The target is a Rieske domain-containing protein from Porphyromonas, possibly a single domain of it. The site lies mostly on loops, with some strand residues, and the binder is a 121-residue nanobody.

Target sequence: MNTIMKSLRSLVTASGLFFFVSCGSSPEPHPLPEAPARLTLDLSGEAYVLRTPLGTLEVRSPRTMDERVGVGGIVIVHGIPQGGSSGYYAYDMACPIEAPELSVIEPYKGNEHEGLILYRCPSCGEVYELGLGIGNPIRGLGRHPLRQYTAILSGELLHISNRR

Starting nanobody: QVQLQESGGGLVQAGGSLRLSCAASGTLSEYNVLGWYRQAPGKEREFVAAITHIGITVYADSVKGRFTISRDNAKNTVYLQMNSLKPEDTAVYYCAVFKLNRALGTMDEYWGQGTQVTVSS

A model of the two together, with the target as the first chain:
Amino acid sequence: MNTIMKSLRSLVTASGLFFFVSCGSSPEPHPLPEAPARLTLDLSGEAYVLRTPLGTLEVRSPRTMDERVGVGGIVIVHGIPQGGSSGYYAYDMACPIEAPELSVIEPYKGNEHEGLILYRCPSCGEVYELGLGIGNPIRGLGRHPLRQYTAILSGELLHISNRR
Amino acid sequence: QVQLQESGGGLVQAGGSLRLSCAASGTLSEYNVLGWYRQAPGKEREFVAAITHIGITVYADSVKGRFTISRDNAKNTVYLQMNSLKPEDTAVYYCAVFKLNRALGTMDEYWGQGTQVTVSS
């Protein structure tokens, strides 16, 4: 009697109900810590470079008291429109492979790849493609894309904020 | 104007595979980015996969490890191999190509008409 009850308790705790975790195969959380992002860029003024295809702008530190630049700063790019998007994309410049250590990505020097926007982590050597709105690693050193922020164009103003 | 023709769509059971093809009228090396996009009913079109003129591939997170983009320059064709299909992969799939217009400083984009993929449970 007691042996059966002990076996039942063990069976219940080891029940196939814990296999429900295998049915919910969620992607791993992004390795960067959460950090606020808030920028407003004027495409008729200081951010004019972004009007040109392949244009890029980096905001590595807040320029006003209200600006927030995520973990490593924010890079904004004018990339390929993606079916209904305006083609502006914003990424945290912190390399997700190096997290929690801060390594800030930089333009990839061998940028002979016309029509592409490539950035490289100087610490691990991973290269990220920024023009397609994903921020994907292309060397296979890591699994996570760059953290991406929302970029919404309203008139001449590009508003950058955390994704919801 | 560039002509793109998708083929290879259809009905498949979950866990199955399909291979999409996109035949282009132009020369593939002229396009900086060649990609596959999809649109489910009532949703916005979303990126699936792209291959650049220099062979860099990029995948949406939802398809990474299951889908493979490739190209055959001799046939002017871009492929999307779709394995381990799930019902949420059900959509119209579009081929697109993008070319930098150096004289105007613009990106020219060309789209196919789409092919239906339906994944049943």

All structures and outcomes here are model predictions, and none has been tested experimentally. Numbering is sequential along each chain, and residues are the binder's unless assigned to the target. CDR1, CDR2 and CDR3 are the nanobody's binding loops.

## Step 1: positions 55 and 102

Arginine goes in place of Gly55 (CDR2), which has no steady contact, and leucine in place of Arg102 (CDR3), which forms a salt bridge with target Glu114. The variant shows improved predicted binding and becomes the best design so far. Leu102 rests against target Leu54 and Gly115, while Arg55 makes no lasting contact. Nonpolar packing may be worth more than the salt bridge, though neither mutation is tested alone.

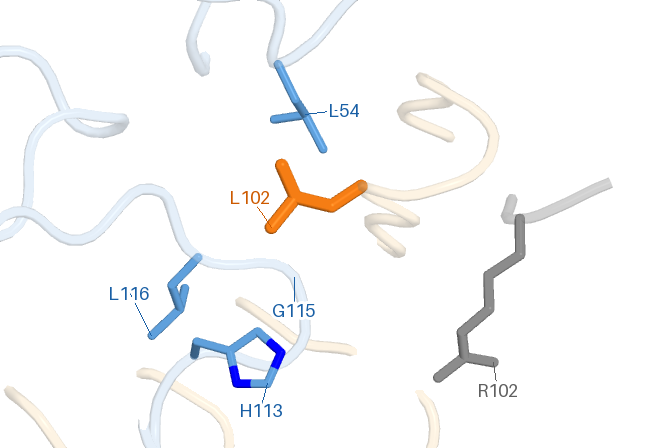
Leucine (orange) in place of Arg102 (gray), with target Leu54, His113, Gly115 and Leu116 (blue). Each close-up shows one of several predicted models, with close polar atoms joined by dashes; the text goes by what most predictions agree on, which may be fewer bonds.

## Step 2: positions 98 and 102

In CDR3, asparagine goes in place of Phe98, which contacts target Ile80, and phenylalanine in place of Leu102, beside target Leu54 and Gly115. The binder is predicted to hold on far more loosely than the best design so far, so both are dropped. No reliable pose emerges. A polar amide probably suits Ile80 poorly, although the larger ring at 102 could also contribute.

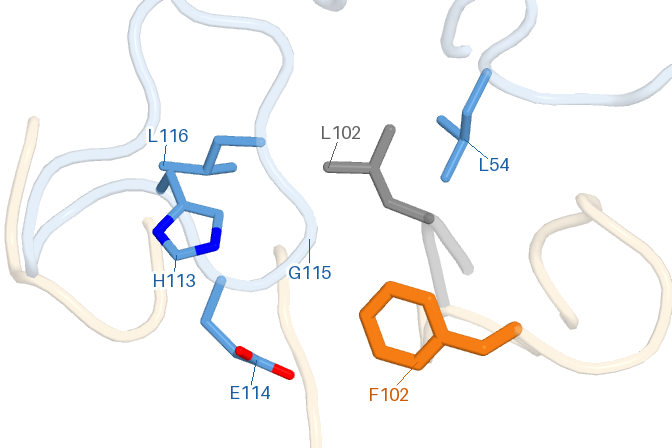
Phenylalanine in place of Leu102, laid onto the earlier pose near target Leu54 and Gly115.

## Step 3: positions 32 and 102

Tyrosine goes in place of Asn32 (CDR1), which hydrogen-bonds to the backbone of target Glu114, and glycine in place of Leu102, next to target Leu54 and Gly115. Predicted affinity is far lower, and neither is kept. Neither new residue keeps a steady contact, so the lost hydrogen bond, the lost packing or both may be responsible.

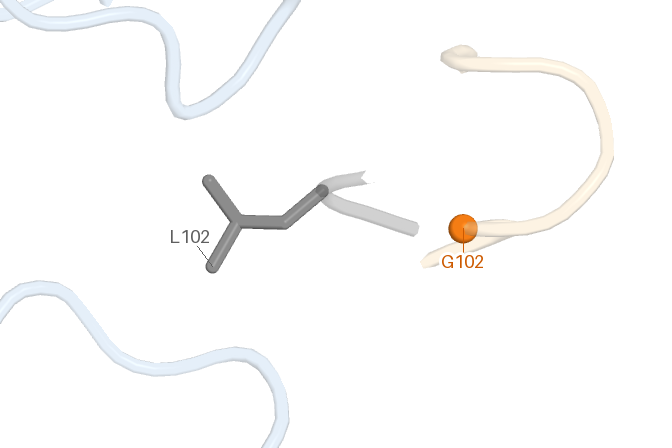
Glycine in place of Leu102, with no target residue close enough to draw.

## Step 4: position 34

Valine goes in place of Leu34 (CDR1), which makes no steady contact. This seems to leave predicted affinity about where it was, and leucine stays. Valine does not engage the target either, which probably explains the indifference.

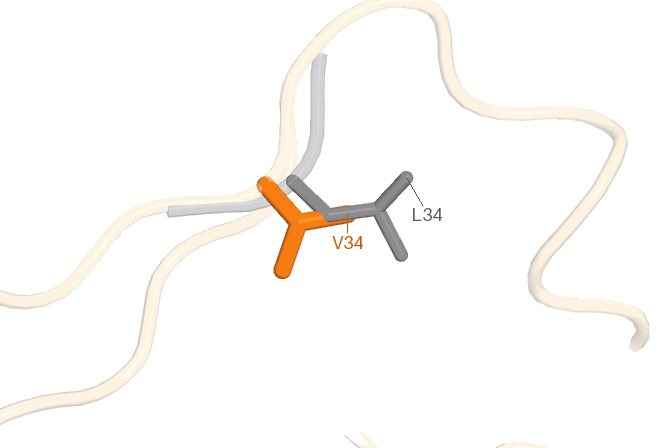
Valine in place of Leu34, with no target residue within drawing range.

## Step 5: positions 30 and 101

Lysine goes in place of Glu30 (CDR1), which lacks a lasting contact, and serine in place of Asn101 (CDR3), which grazes target Leu54. The variant shows improved predicted binding and is carried forward. Lys30 remains unengaged, and Ser101 only brushes target Leu54 and Glu114. His53 shifts its hydrogen bond from the backbone of target Glu114 to that of Glu112, and Ile54 gains contact with target His113. The added positive charge may suit this acidic loop, but the contacts establish no cause.

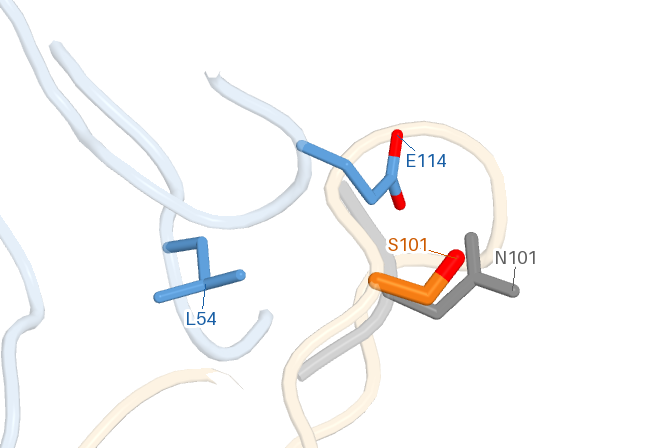
Serine in place of Asn101, near target Leu54 and Glu114.

## Step 6: positions 50 and 98

Valine goes in place of Ala50 (CDR2), against target Leu132, and leucine in place of Phe98, against target Ile80. The modelled hold is looser than in the best design so far, and the pair is discarded. Both new residues keep those partners, but Val33 loses target Ile80, and Leu100 trades target Leu54 for Ile80. The altered shapes may disturb neighbouring packing.

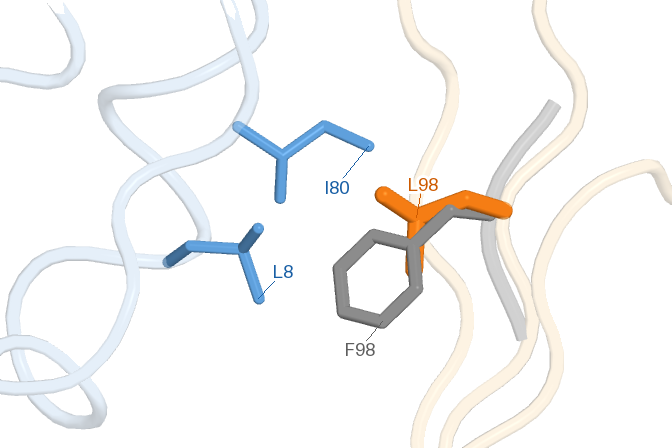
Leucine in place of Phe98, with target Leu8 and Ile80.

## Step 7: positions 32 and 98

Methionine goes in place of Asn32, the hydrogen-bond partner of target Glu114, and tyrosine in place of Phe98, on target Ile80. Predicted affinity is much lower, so neither is retained. Tyr98 reaches target Ile80 and Pro81, but Met32 has no steady contact and His53 loses its bond to target Glu112. A new bond from Tyr31 to target Glu114 apparently cannot compensate, though the added hydroxyl at 98 may also carry a cost.

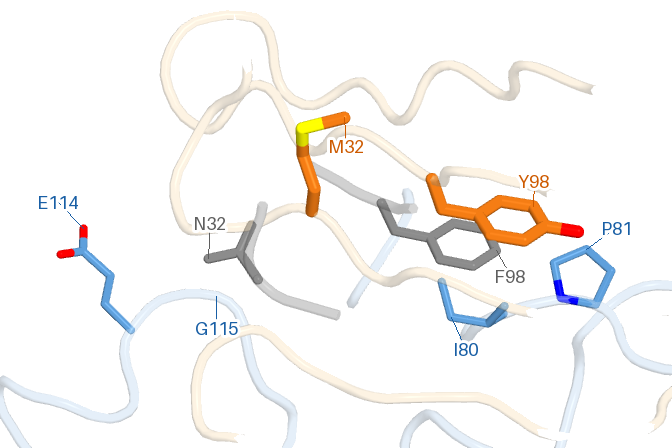
Tyrosine in place of Phe98 and methionine in place of Asn32, with target Ile80, Pro81, Glu114 and Gly115.

## Step 8: positions 33 and 101

Leucine goes in place of Val33 (CDR1), which meets target Ile80, and lysine in place of Ser101, which skims target Leu54 and Glu114. Together they seem to leave predicted affinity far lower, and both are dropped. The model finds no dependable pose. Both side chains grow, so crowding at either position is plausible.

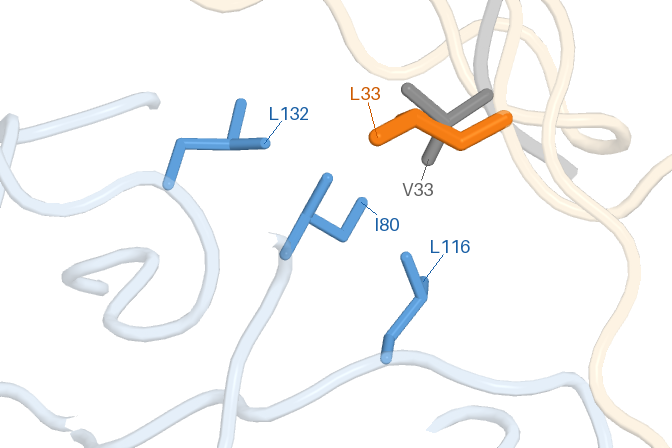
Leucine in place of Val33, near target Ile80, Leu116 and Leu132.

## Step 9: positions 52 and 54

In CDR2, valine goes in place of Thr52, against target Leu116, and phenylalanine in place of Ile54, against target Glu112, His113 and Leu116. The variant shows reduced predicted binding and is set aside. Val52 keeps its partner, whereas Phe54 has no steady contact. The ring may fit this loop less well than isoleucine, but losing the threonine hydroxyl could matter too.

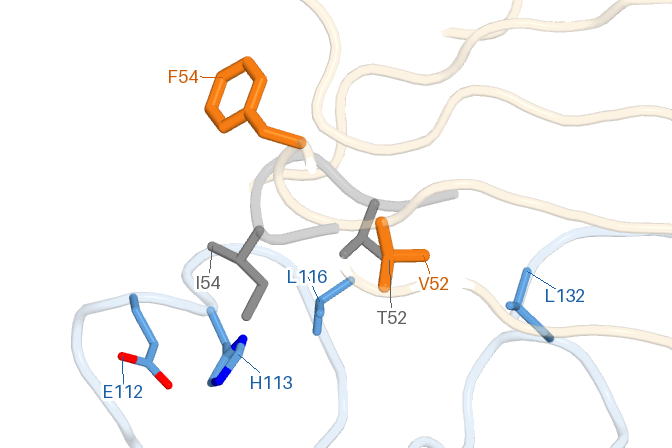
Phenylalanine in place of Ile54 and valine in place of Thr52, with target Glu112, His113, Leu116 and Leu132.

## Step 10: position 105

Aspartate goes in place of Gly105 (CDR3), which lightly touches target Thr52 and Pro53. The binder is predicted to hold on more loosely, so glycine stays. Asp105 lies against target Thr52, where its charge gains no salt bridge. The loop may also need glycine's flexibility.

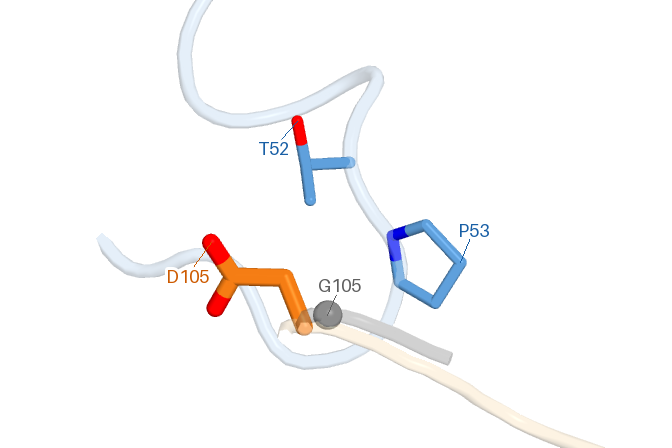
Aspartate in place of Gly105, beside target Thr52 and Pro53.

## Step 11: positions 98 and 100

In CDR3, valine goes in place of Phe98, on target Ile80, and glutamine in place of Leu100, on target Leu54 and Gly115. Predicted affinity is far below that of the best design so far, and neither is kept. The pose becomes uncertain. Shrinking one hydrophobic side chain and making another polar probably weakens the packing, in unknown shares.

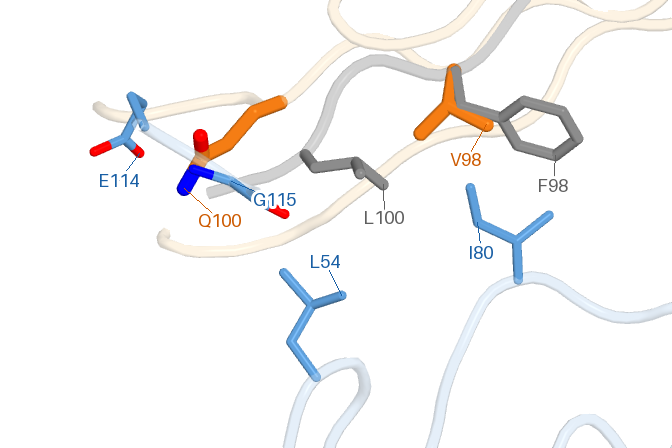
Glutamine in place of Leu100 and valine in place of Phe98, laid onto the earlier pose near target Leu54 and Ile80.

## Step 12: position 98

Methionine goes in place of Phe98, the neighbour of target Ile80. This seems to leave predicted affinity lower, and phenylalanine is retained. Met98 still reaches Ile80, but Ala50 loses target Leu132 and Glu44 loses a backbone hydrogen bond with target Gly84. A flexible chain may support the interface less well than a flat, rigid ring.

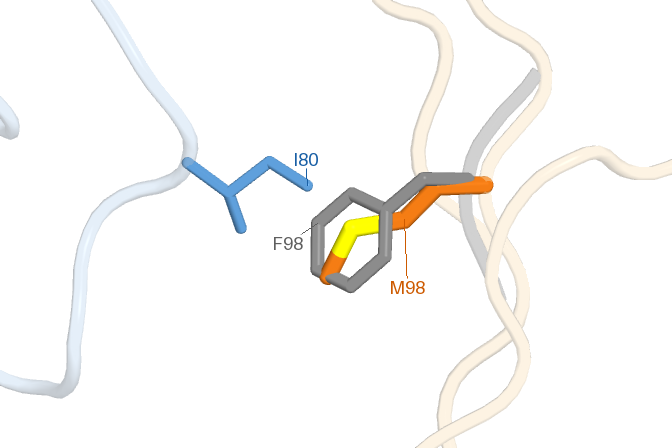
Methionine in place of Phe98, beside target Ile80.

## Step 13: positions 32 and 103

Histidine goes in place of Asn32, bonded to the backbone of target Glu114, and threonine in place of Ala103 (CDR3), which grazes that residue. The variant shows reduced predicted binding and is not kept. His32 lies against target Glu114 and Gly115 without the hydrogen bond, and Thr103 makes no steady contact. All three replacements of Asn32 lose this bond, which suggests it matters, although each comes with a second mutation.

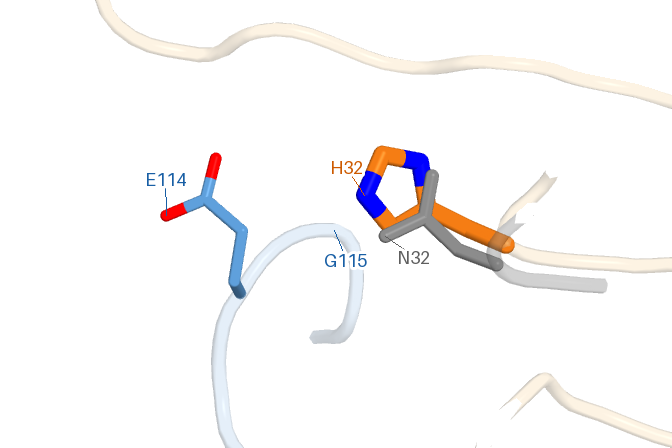
Histidine in place of Asn32, with target Glu114 and Gly115.

## Step 14: position 56

Methionine goes in place of Ile56 (CDR2), which contacts target Ile138. The binder is predicted to hold on about as tightly as the best design so far, which keeps isoleucine. Met56 touches both target Ile138 and Glu129. This position appears to accept either nonpolar shape.

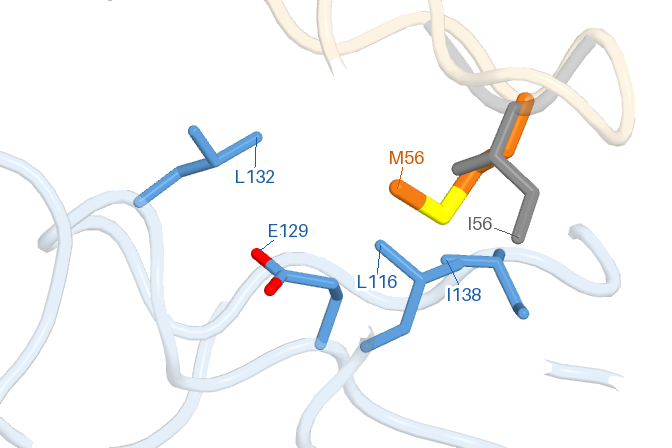
Methionine in place of Ile56, with target Leu116, Glu129, Leu132 and Ile138.

## Step 15: positions 50 and 58

In CDR2, glutamate goes in place of Ala50, against target Leu132, and isoleucine in place of Val58, against target Leu132 and Ile134. Predicted affinity is much lower, and both are discarded. No trustworthy pose results. Burying a charge against Leu132 is probably costly, and extra bulk at 58 may add crowding.

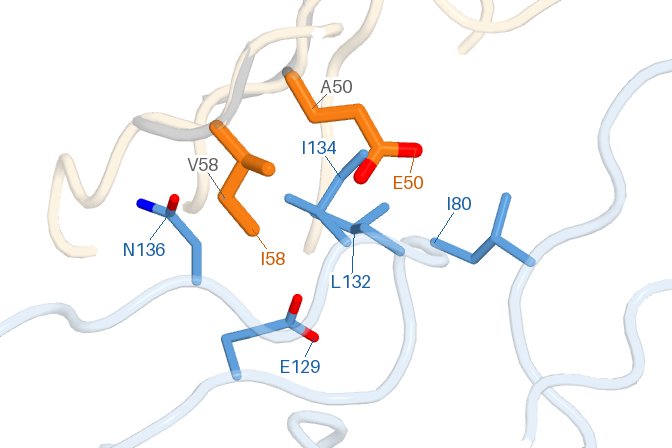
Isoleucine in place of Val58 and glutamate in place of Ala50, laid onto the earlier pose near target Leu132 and Ile134.

## Step 16: position 53

Tyrosine goes in place of His53 (CDR2), which hydrogen-bonds to the backbone of target Glu112 and leans on target Leu116. The mutation seems to leave predicted affinity lower, so histidine stays. Tyr53 merely brushes target His113, and Ile54 also loses target Leu116. The longer side chain apparently cannot combine bonding and packing as histidine does.

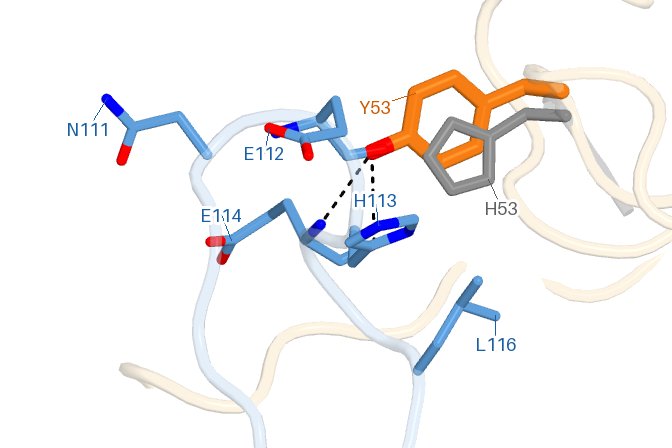
Tyrosine in place of His53, with target Glu112, His113, Glu114 and Leu116.

## Step 17: position 98

Isoleucine goes in place of Phe98, which rests on target Ile80. The variant shows greatly reduced predicted binding and is dropped. Ile98 still touches Ile80, so the contacts do not explain the size of the loss. Branching close to the backbone may fit especially poorly here, consistent with the milder cost of methionine.

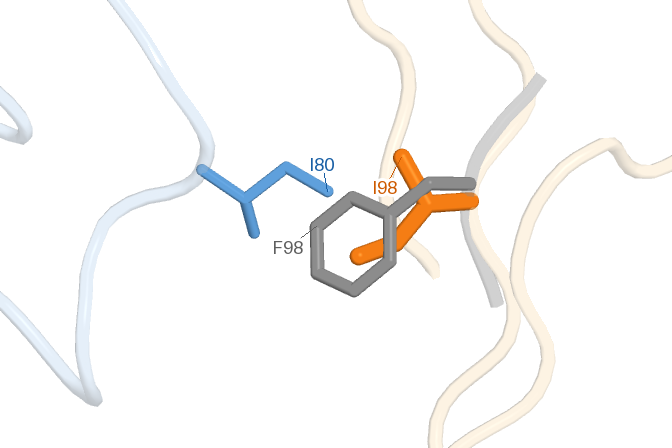
Isoleucine in place of Phe98, beside target Ile80.

## Step 18: position 58

Glycine goes in place of Val58, which sits against target Leu132 and Ile134. The binder is predicted to hold on more tightly than the best design so far, and the mutation is kept. Gly58 only skims target Leu132, Ile134 and Asn136, but Val33 gains target Leu132, and framework Tyr37 gains target Pro81 and Gly83. Removing the side chain may let the surfaces settle together better.

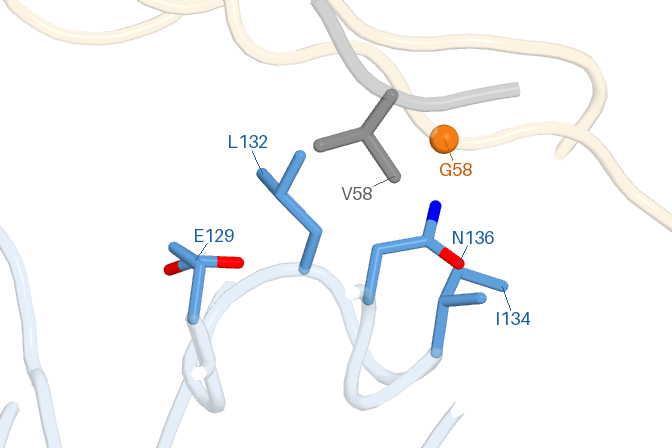
Glycine in place of Val58, with target Glu129, Leu132, Ile134 and Asn136.

## The resulting design

The best design overall comes from step 18 and carries Lys30, Arg55, Gly58, Ser101 and Leu102. Its predicted binding is far better than that of the starting nanobody, and its interface is modelled with confidence.

Final nanobody: QVQLQESGGGLVQAGGSLRLSCAASGTLSKYNVLGWYRQAPGKEREFVAAITHIRITGYADSVKGRFTISRDNAKNTVYLQMNSLKPEDTAVYYCAVFKLSLALGTMDEYWGQGTQVTVSS

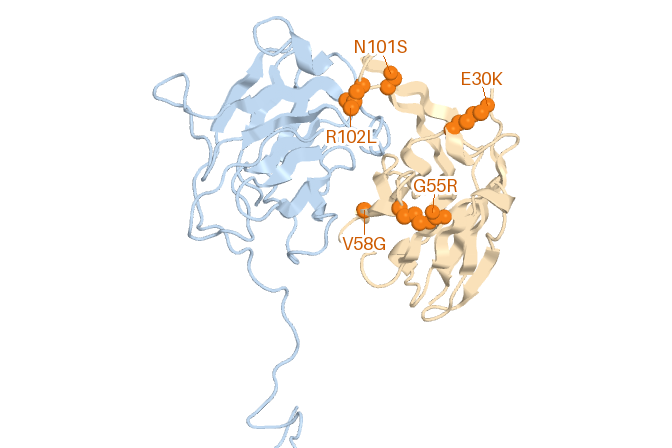
The final complex, with the target pale blue, the binder pale orange and the mutated side chains as orange spheres.

## What the predictions favor

The predictions favor nonpolar packing framed by hydrogen bonds to the target's backbone. Target Ile80 is met by Val33, Phe47, Met107 and Phe98, whose plain aromatic ring outperforms both replacements tested alone. Leucines at 100 and 102 cover target Leu54, while Thr52, His53 and Ile54 cover target Leu116. Small residues at 50 and 58 appear to suit target Leu132, and either isoleucine or methionine at 56 serves target Ile138.

Compact polar side chains are favored at the acidic loop, where Asn32 and His53 bond to the backbone of target Glu114 and Glu112. Framework Tyr37 and Arg45 add bonds to the backbone of target Pro81 and Gly83.

The clearest changes to avoid are methionine or isoleucine at 98, tyrosine at 53 and aspartate at 105. Paired mutations also argue, less firmly, against replacing Asn32, enlarging positions 33, 50, 54 or 58, and placing polar or charged groups against the hydrophobic patches.